The binder covers a patch made mostly of loops, with parts of strands and helices, on a Knr4/Smi1-like domain-containing protein from Listeria. This surface mixes aromatic and aliphatic side chains with acidic groups and exposed backbone.

Target sequence: MLTTRKALYYLDKGKTKEAIRLLETCWKQEVTTENKRDIFTATVLLSDVLYQSGERFPEIYQQLMSILEEMQDLEAVEFEREKAKQIFAELDEYFSEVGTFFQGYSLAELWLEFDYENDYKDVYPTPQRVAAIEAELGYKLPKSYIYLMRHTQNGGIVSTGSVPTTEPSSWSENCVAITGIMGIGNQGISALNGMHNTNFWIEEWGYPDVGLAIADCPSAGHDMVFLDYRNCGKTGEPAVVHIDQEADYKIMKLADNFEAFILSLYREEY

Starting binder, a 114-residue nanobody: QVQLVESGGGLVQAGGSLRLSCAASGSTSSIITMGWYRQAPGKQRELVAAIDIKGVISYADSVKGRFTLSRDNAKNTVYLQMNSLKPEDTAVYYCNVYGRGFYWGQGTQVTVSS

Folding the sequences together gives this model.
Amino acid sequence: MLTTRKALYYLDKGKTKEAIRLLETCWKQEVTTENKRDIFTATVLLSDVLYQSGERFPEIYQQLMSILEEMQDLEAVEFEREKAKQIFAELDEYFSEVGTFFQGYSLAELWLEFDYENDYKDVYPTPQRVAAIEAELGYKLPKSYIYLMRHTQNGGIVSTGSVPTTEPSSWSENCVAITGIMGIGNQGISALNGMHNTNFWIEEWGYPDVGLAIADCPSAGHDMVFLDYRNCGKTGEPAVVHIDQEADYKIMKLADNFEAFILSLYREEY
Amino acid sequence: QVQLVESGGGLVQAGGSLRLSCAASGSTSSIITMGWYRQAPGKQRELVAAIDIKGVISYADSVKGRFTLSRDNAKNTVYLQMNSLKPEDTAVYYCNVYGRGFYWGQGTQVTVSS
């Protein structure tokens, strides 16, 4: 009770690290009849804070399962029980997705390390946030796009940022360079529905309305990468295309789908 | 929130060289791309060269082999070395920064006489 009240006070003051430290101390204690409710409340609060920050620890998932079983008949904890059920269901979905895309490919070095927020990043893309963004955009995102953003980083600058091509463009003989990939959100300036969203590129930069702008290139907007929905419809699986403003918006297919696009990325050597 | 200071323009004979510089100050930690655009009288502004945060450089076809873009990361400064200048390179040259928006310099005149 007292430790969880102190943690709530820290959360209210934005002292999240201090709150987490207190909650971790509480949830690691042996359960007794005197501390049972405190441990349950601390576990639920810790799980919520970590989930909202994008942390996905298997220990929290297993602890929530244990607490839900042990506490299911306690009426005094109904709010905490309902919150725990919500978080558990979302973590269960998250862990069940592991390995469904990019098998045999290491995503560990995909994103360039960056000390601070960049234009491409957005808040953690919970299923509810993804659905809201899809509704705003009017397109269903590829499942591999959602997977990448939920299981690595929600947008950012790529470190392995060239895609081989069989045709030249105005920018290279044999590849397309990628600077960043847009996060699922409407908060990042260059997130999918941020300030520099698809409508910005269509209306301000003249790009054709083929679907969704998802990545930019070192030209700073003079070539772009789109999900192309013209042949699959707004709920289908789009191809990934390069659009070259300098070549009268010539459209060149880069990959049959987003997973294949990511798998084709490499770091060009000099 | 980003301020750009350009220098190095001027008048030069065809076949000559000029070096432009652009220093960025202010909220520079969010800069993704720096580069140069140019605008000749009666024409739209066009990209000349840009360099991204990874150091990858893009050049317009009309300047490849003649112009070289470089960057000094410590100073947040880009340089455009313009060699073998032609009368058609005559334009106002604008520094550009991309990152938390698009930012433009005031421009510097480059005039190439025949």

All structures and effects on binding described here are computed predictions rather than laboratory measurements. Residues are numbered sequentially along each chain, not by an antibody scheme. Each design is made from, and compared with, the best so far, called the template.

## Design 1: CDR2 and CDR3

What does Ser58Phe/Gly99Ser do to binding? Predicted binding suffers. In the template, binder Ser58 rests against target Trp171 and Ser219, while binder Gly99 grazes target Asp119. Phenylalanine may crowd the serine's site, or losing glycine may restrict CDR3, but the variant cannot be placed reliably enough to tell.

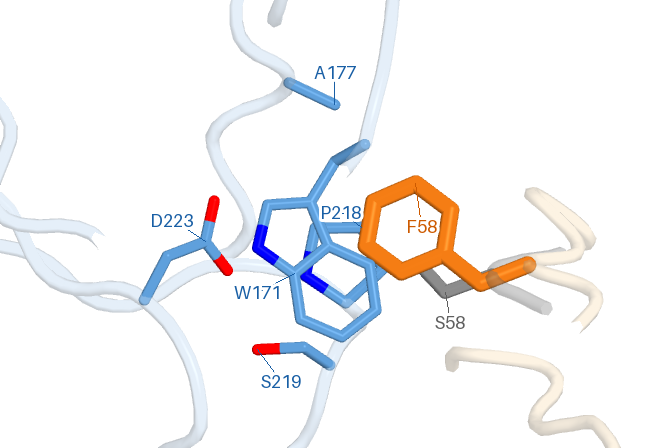
Ser58Phe near target Trp171 and Ser219, with the old side chain gray, the new one orange and target residues blue. These views use one predicted model apiece and draw its polar contacts as dashes; some don't hold up in repeat predictions, and the text doesn't count them.

## Design 2: positive charges in CDR2

Is binding preserved in the Asp52Lys/Ile53Arg variant? No, it is predicted to fall sharply. Binder Asp52 hydrogen-bonds to target Thr179 and lies against Pro218; binder Ile53 meets target Phe114 and Ile157. The new contacts are uncertain, but long cationic chains seem poor substitutes for a short hydrogen-bond acceptor and a hydrophobic neighbour.

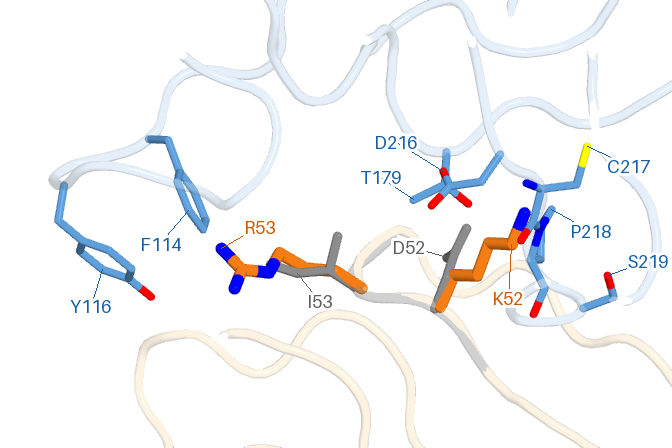
Asp52Lys/Ile53Arg laid onto the template's pose, near target Phe114, Thr179 and Pro218.

## Design 3: tryptophans in CDR2

Would you expect Val56Trp/Ser58Trp to help the binder engage? No, it is expected to hinder engagement. Binder Val56 touches target Pro218, and binder Ser58 touches target Trp171 and Ser219. No dependable arrangement emerges with the tryptophans, whose rings may be too large here.

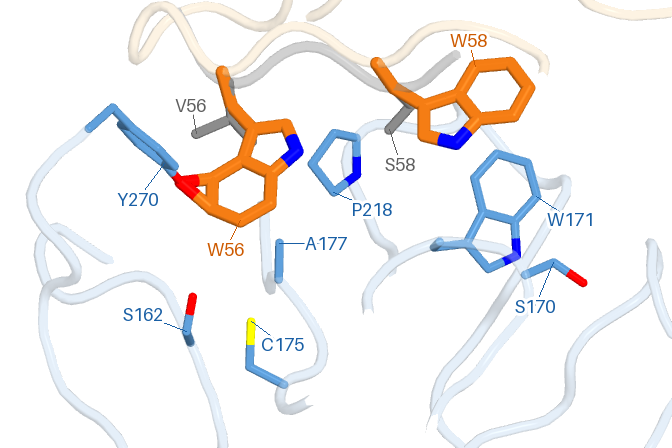
Val56Trp/Ser58Trp with target Ser170, Trp171 and Pro218.

## Design 4: aliphatic replacements

How does Ala50Leu/Lys54Ile affect binding? Modelled binding weakens, and the binder's placement becomes unclear. Binder Ala50 only brushes target Pro218, but binder Lys54 hydrogen-bonds to the target backbone at Val158 and Ile178. Isoleucine's side chain cannot make those bonds, a plausible cost, although leucine's bulk may also matter.

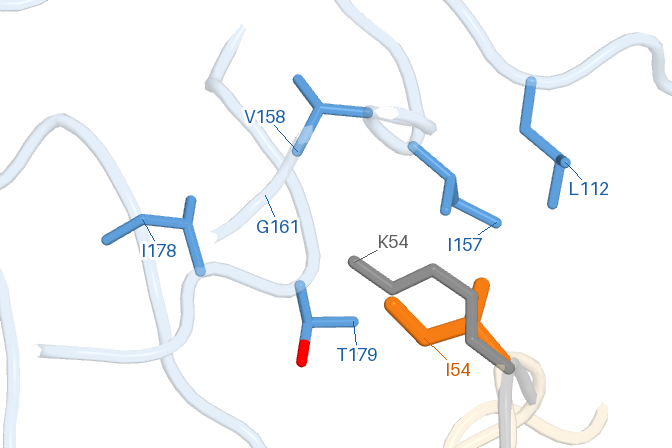
Lys54Ile overlaid on the template's pose, beside target Val158 and Ile178.

## Design 5: CDR1 and CDR2

Does binding survive Thr33Asn/Val56Ile? Yes, and it is predicted to improve. Binder Asn33 keeps threonine's contact with target Ala220 and adds a hydrogen bond to the backbone of target Pro218. Binder Ile56 lies against that proline, as valine did, and binder Ile32 gains contact with target Asp119. The amide's longer reach may explain the gain, though isoleucine's extra carbon could contribute. This design becomes the template.

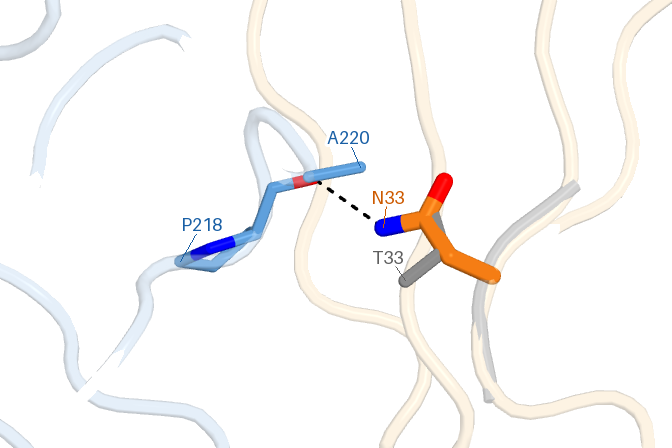
Thr33Asn beside target Pro218 and Ala220.

## Design 6: an isomer at position 53

Should Ile53Leu help engagement? No, the prediction is that it hinders it. Binder Ile53 touches target Phe114 and Ile157, whereas leucine retains only Ile157. The two side chains are the same size, so the position of the branch probably matters. Isoleucine stays.

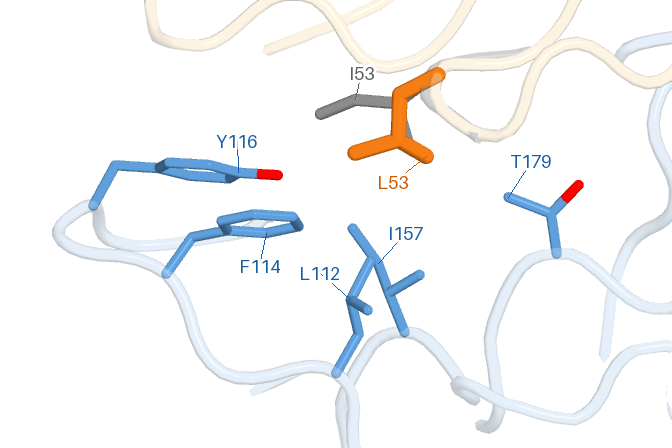
Ile53Leu with target Phe114 and Ile157.

## Design 7: aromatic rings in CDR3

What is the effect of Gly99Trp/Arg100Tyr? Computed binding suffers badly. Binder Gly99 lightly touches target Asp119; binder Arg100 hydrogen-bonds to that aspartate through its own backbone and leans on target Ile189. Adjacent rings might distort this loop, though the variant yields no trustworthy structure of the complex.

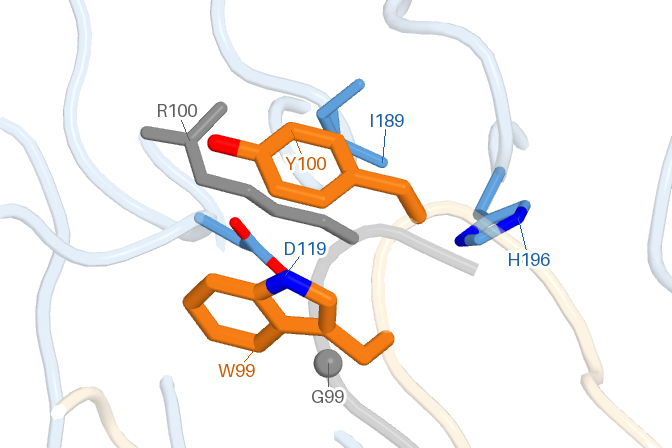
Gly99Trp/Arg100Tyr near target Asp119, Ile189 and His196.

## Design 8: positions 54 and 101

Is binding maintained with Lys54Leu/Gly101Tyr? No, it is predicted to be greatly reduced, with the new contacts unresolved. Binder Lys54 runs along target Leu112 and Ile157 to bond with the backbone of Val158 and Ile178. Leucine, like isoleucine earlier, offers hydrocarbon without the amino tip. Binder Gly101 scarcely reaches target His196, and tyrosine there may impose its own penalty.

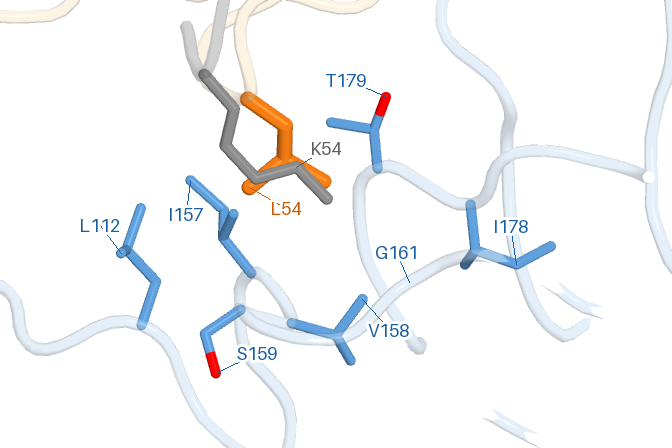
Lys54Leu laid onto the template's pose, among target Leu112, Ile157, Val158 and Ile178.

## Design 9: positions 52 and 98

Would Asp52Trp/Tyr98Thr help the binder engage? No, it is expected to hinder it severely. Binder Asp52 bonds to target Thr179, and binder Tyr98 to target Ser190 and His196. The variant has no clear placement; tryptophan is plausibly too bulky for the first site and threonine too short for the second.

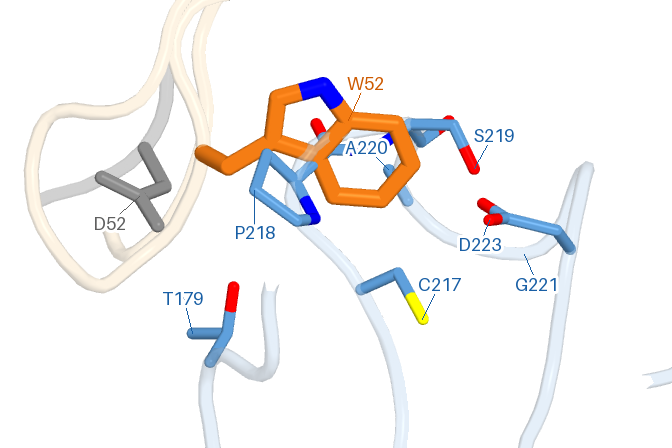
Asp52Trp overlaid on the template's pose, near target Thr179, Pro218 and Asp223.

## Design 10: positions 52 and 100

How does binding respond to Asp52Trp/Arg100Pro? It drops steeply in the prediction, leaving the geometry uncertain. The binder again loses the carboxylate that meets target Thr179. Proline also stiffens the backbone and lacks an amide hydrogen, which could disturb binder Arg100's former link to target Asp119.

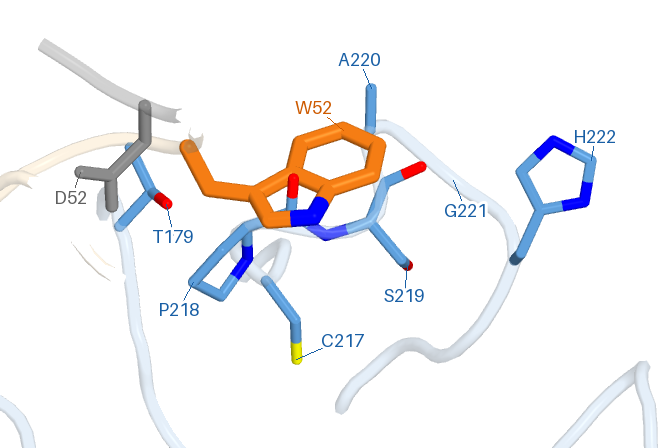
Asp52Trp set onto the template's pose, with target Thr179, Pro218 and His222.

## Design 11: basic residues in CDR3

Is binding preserved in the Tyr98Arg/Arg100Lys variant? It is preserved and, by prediction, improved. Binder Arg98 keeps the hydrogen bond to target Ser190 and gives up His196, instead lying against Trp201 and forming a salt bridge with Asp216. Binder Lys100 retains the contacts with target Ile189 and Asp119 and adds a salt bridge to Glu117, while binder Ile32 loses target Asp119. Pairing charges with this acidic region probably helps, though neither replacement is tested alone. Both enter the template.

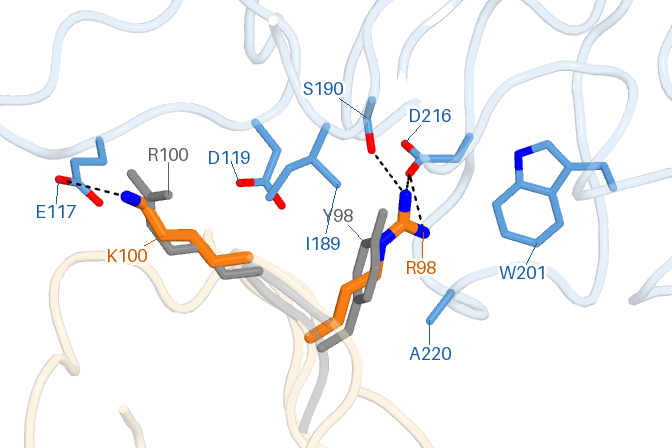
Tyr98Arg/Arg100Lys with target Glu117, Ser190, Trp201 and Asp216.

## Design 12: threonine at position 57

Would you expect Ile57Thr to aid engagement? Yes, it is predicted to help. Binder Ile57 has no consistent target contact, and threonine merely skims target Pro218, so direct contacts do not explain the result. Elsewhere, binder Ala50 and Asp52 settle against target Ser219 and Thr179, respectively. Binder Leu47 loses target Ser219, binder Phe102 loses target His196, and binder Lys100 loses its salt bridge. The interface may shift subtly. Thr57 is carried forward.

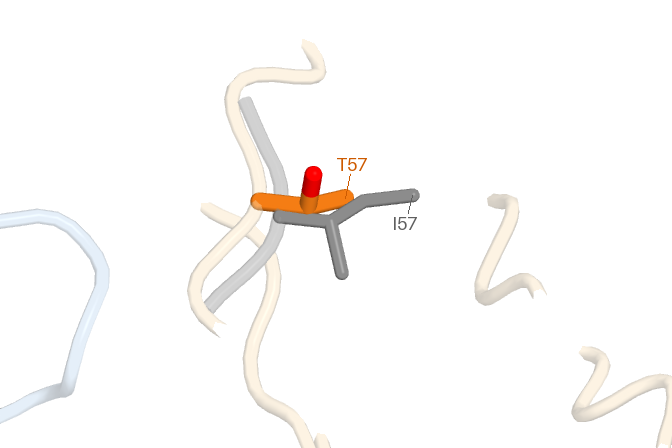
Ile57Thr, with no target residue close enough to be drawn.

## Design 13: positions 52 and 59

What does Asp52Ser/Tyr59Arg do to binding? Predicted binding suffers heavily, and no reliable fit appears. Serine may be too short to reproduce binder Asp52's contacts with target Thr179 and Pro218. Binder Tyr59 makes only glancing contact with target Ser170 and Trp171, but its replacement could share the blame.

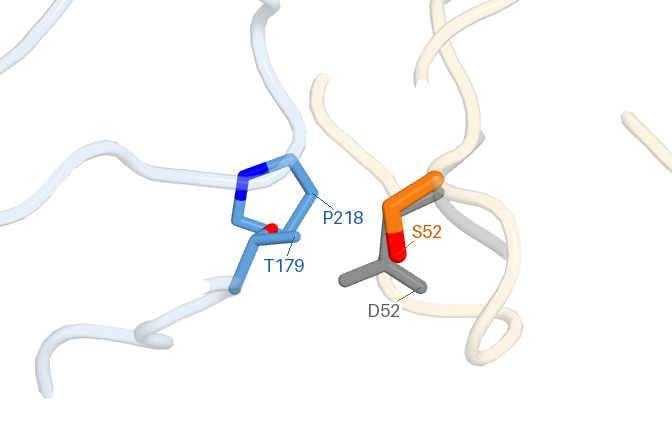
Asp52Ser laid onto the template's pose, beside target Thr179 and Pro218.

## Design 14: glutamate at position 52

Does binding hold up with Asp52Glu? No, computed binding is much weaker. Glutamate keeps the charge but adds a methylene. Its contacts cannot be established, yet this lone replacement suggests that the site by target Thr179 and Pro218 needs aspartate's length.

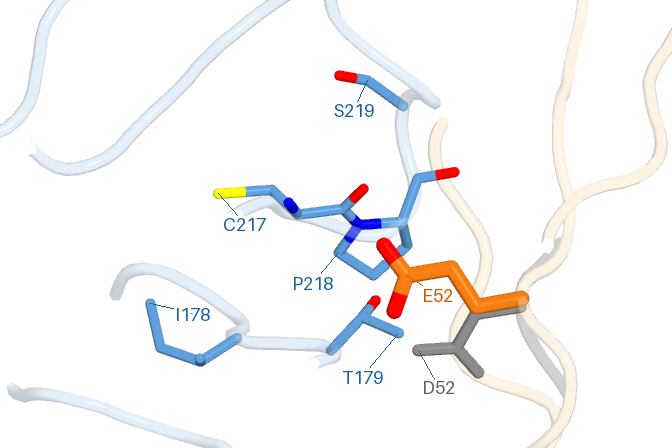
Asp52Glu overlaid on the template's pose, near target Thr179 and Pro218.

## What the predictions favor

Design 12 is the best overall, carrying Thr33Asn/Val56Ile/Ile57Thr/Tyr98Arg/Arg100Lys, and is predicted to bind far better than the starting nanobody.

Its sequence: QVQLVESGGGLVQAGGSLRLSCAASGSTSSIINMGWYRQAPGKQRELVAAIDIKGITSYADSVKGRFTLSRDNAKNTVYLQMNSLKPEDTAVYYCNVRGKGFYWGQGTQVTVSS

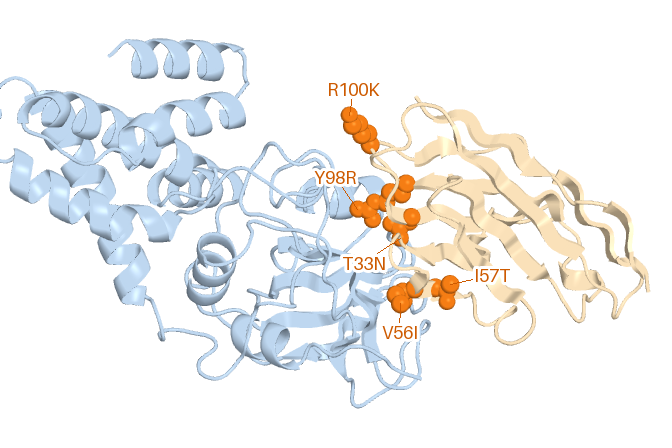
The whole final complex, with the target pale blue, the binder pale orange and side chains that differ from the start as orange spheres.

The predictions favor a closely fitted CDR2 on the binder: Asp52 bonding to target Thr179, branched Ile53 against target Ile157, and Lys54 donating hydrogen bonds to the target backbone. Around target Pro218 and Ser219, they favor the binder's amide Asn33, aliphatic Ile56 and small Ser58, with threonine at 57.

In CDR3, the favored pairing is Arg98, reaching target Asp216, Ser190 and Trp201, with Lys100 against target Ile189. Binder Phe102 covers target Phe200 and Trp205, and binder Tyr37 and Leu47 meet target His222, although these positions are never varied.

The predictions most consistently discourage replacing binder Asp52, since every design that does so fares far worse. They also disfavor leucine at 53 and, on the less certain evidence of paired replacements, purely hydrophobic side chains at 54 and large rings at 56, 58 or 99 to 101.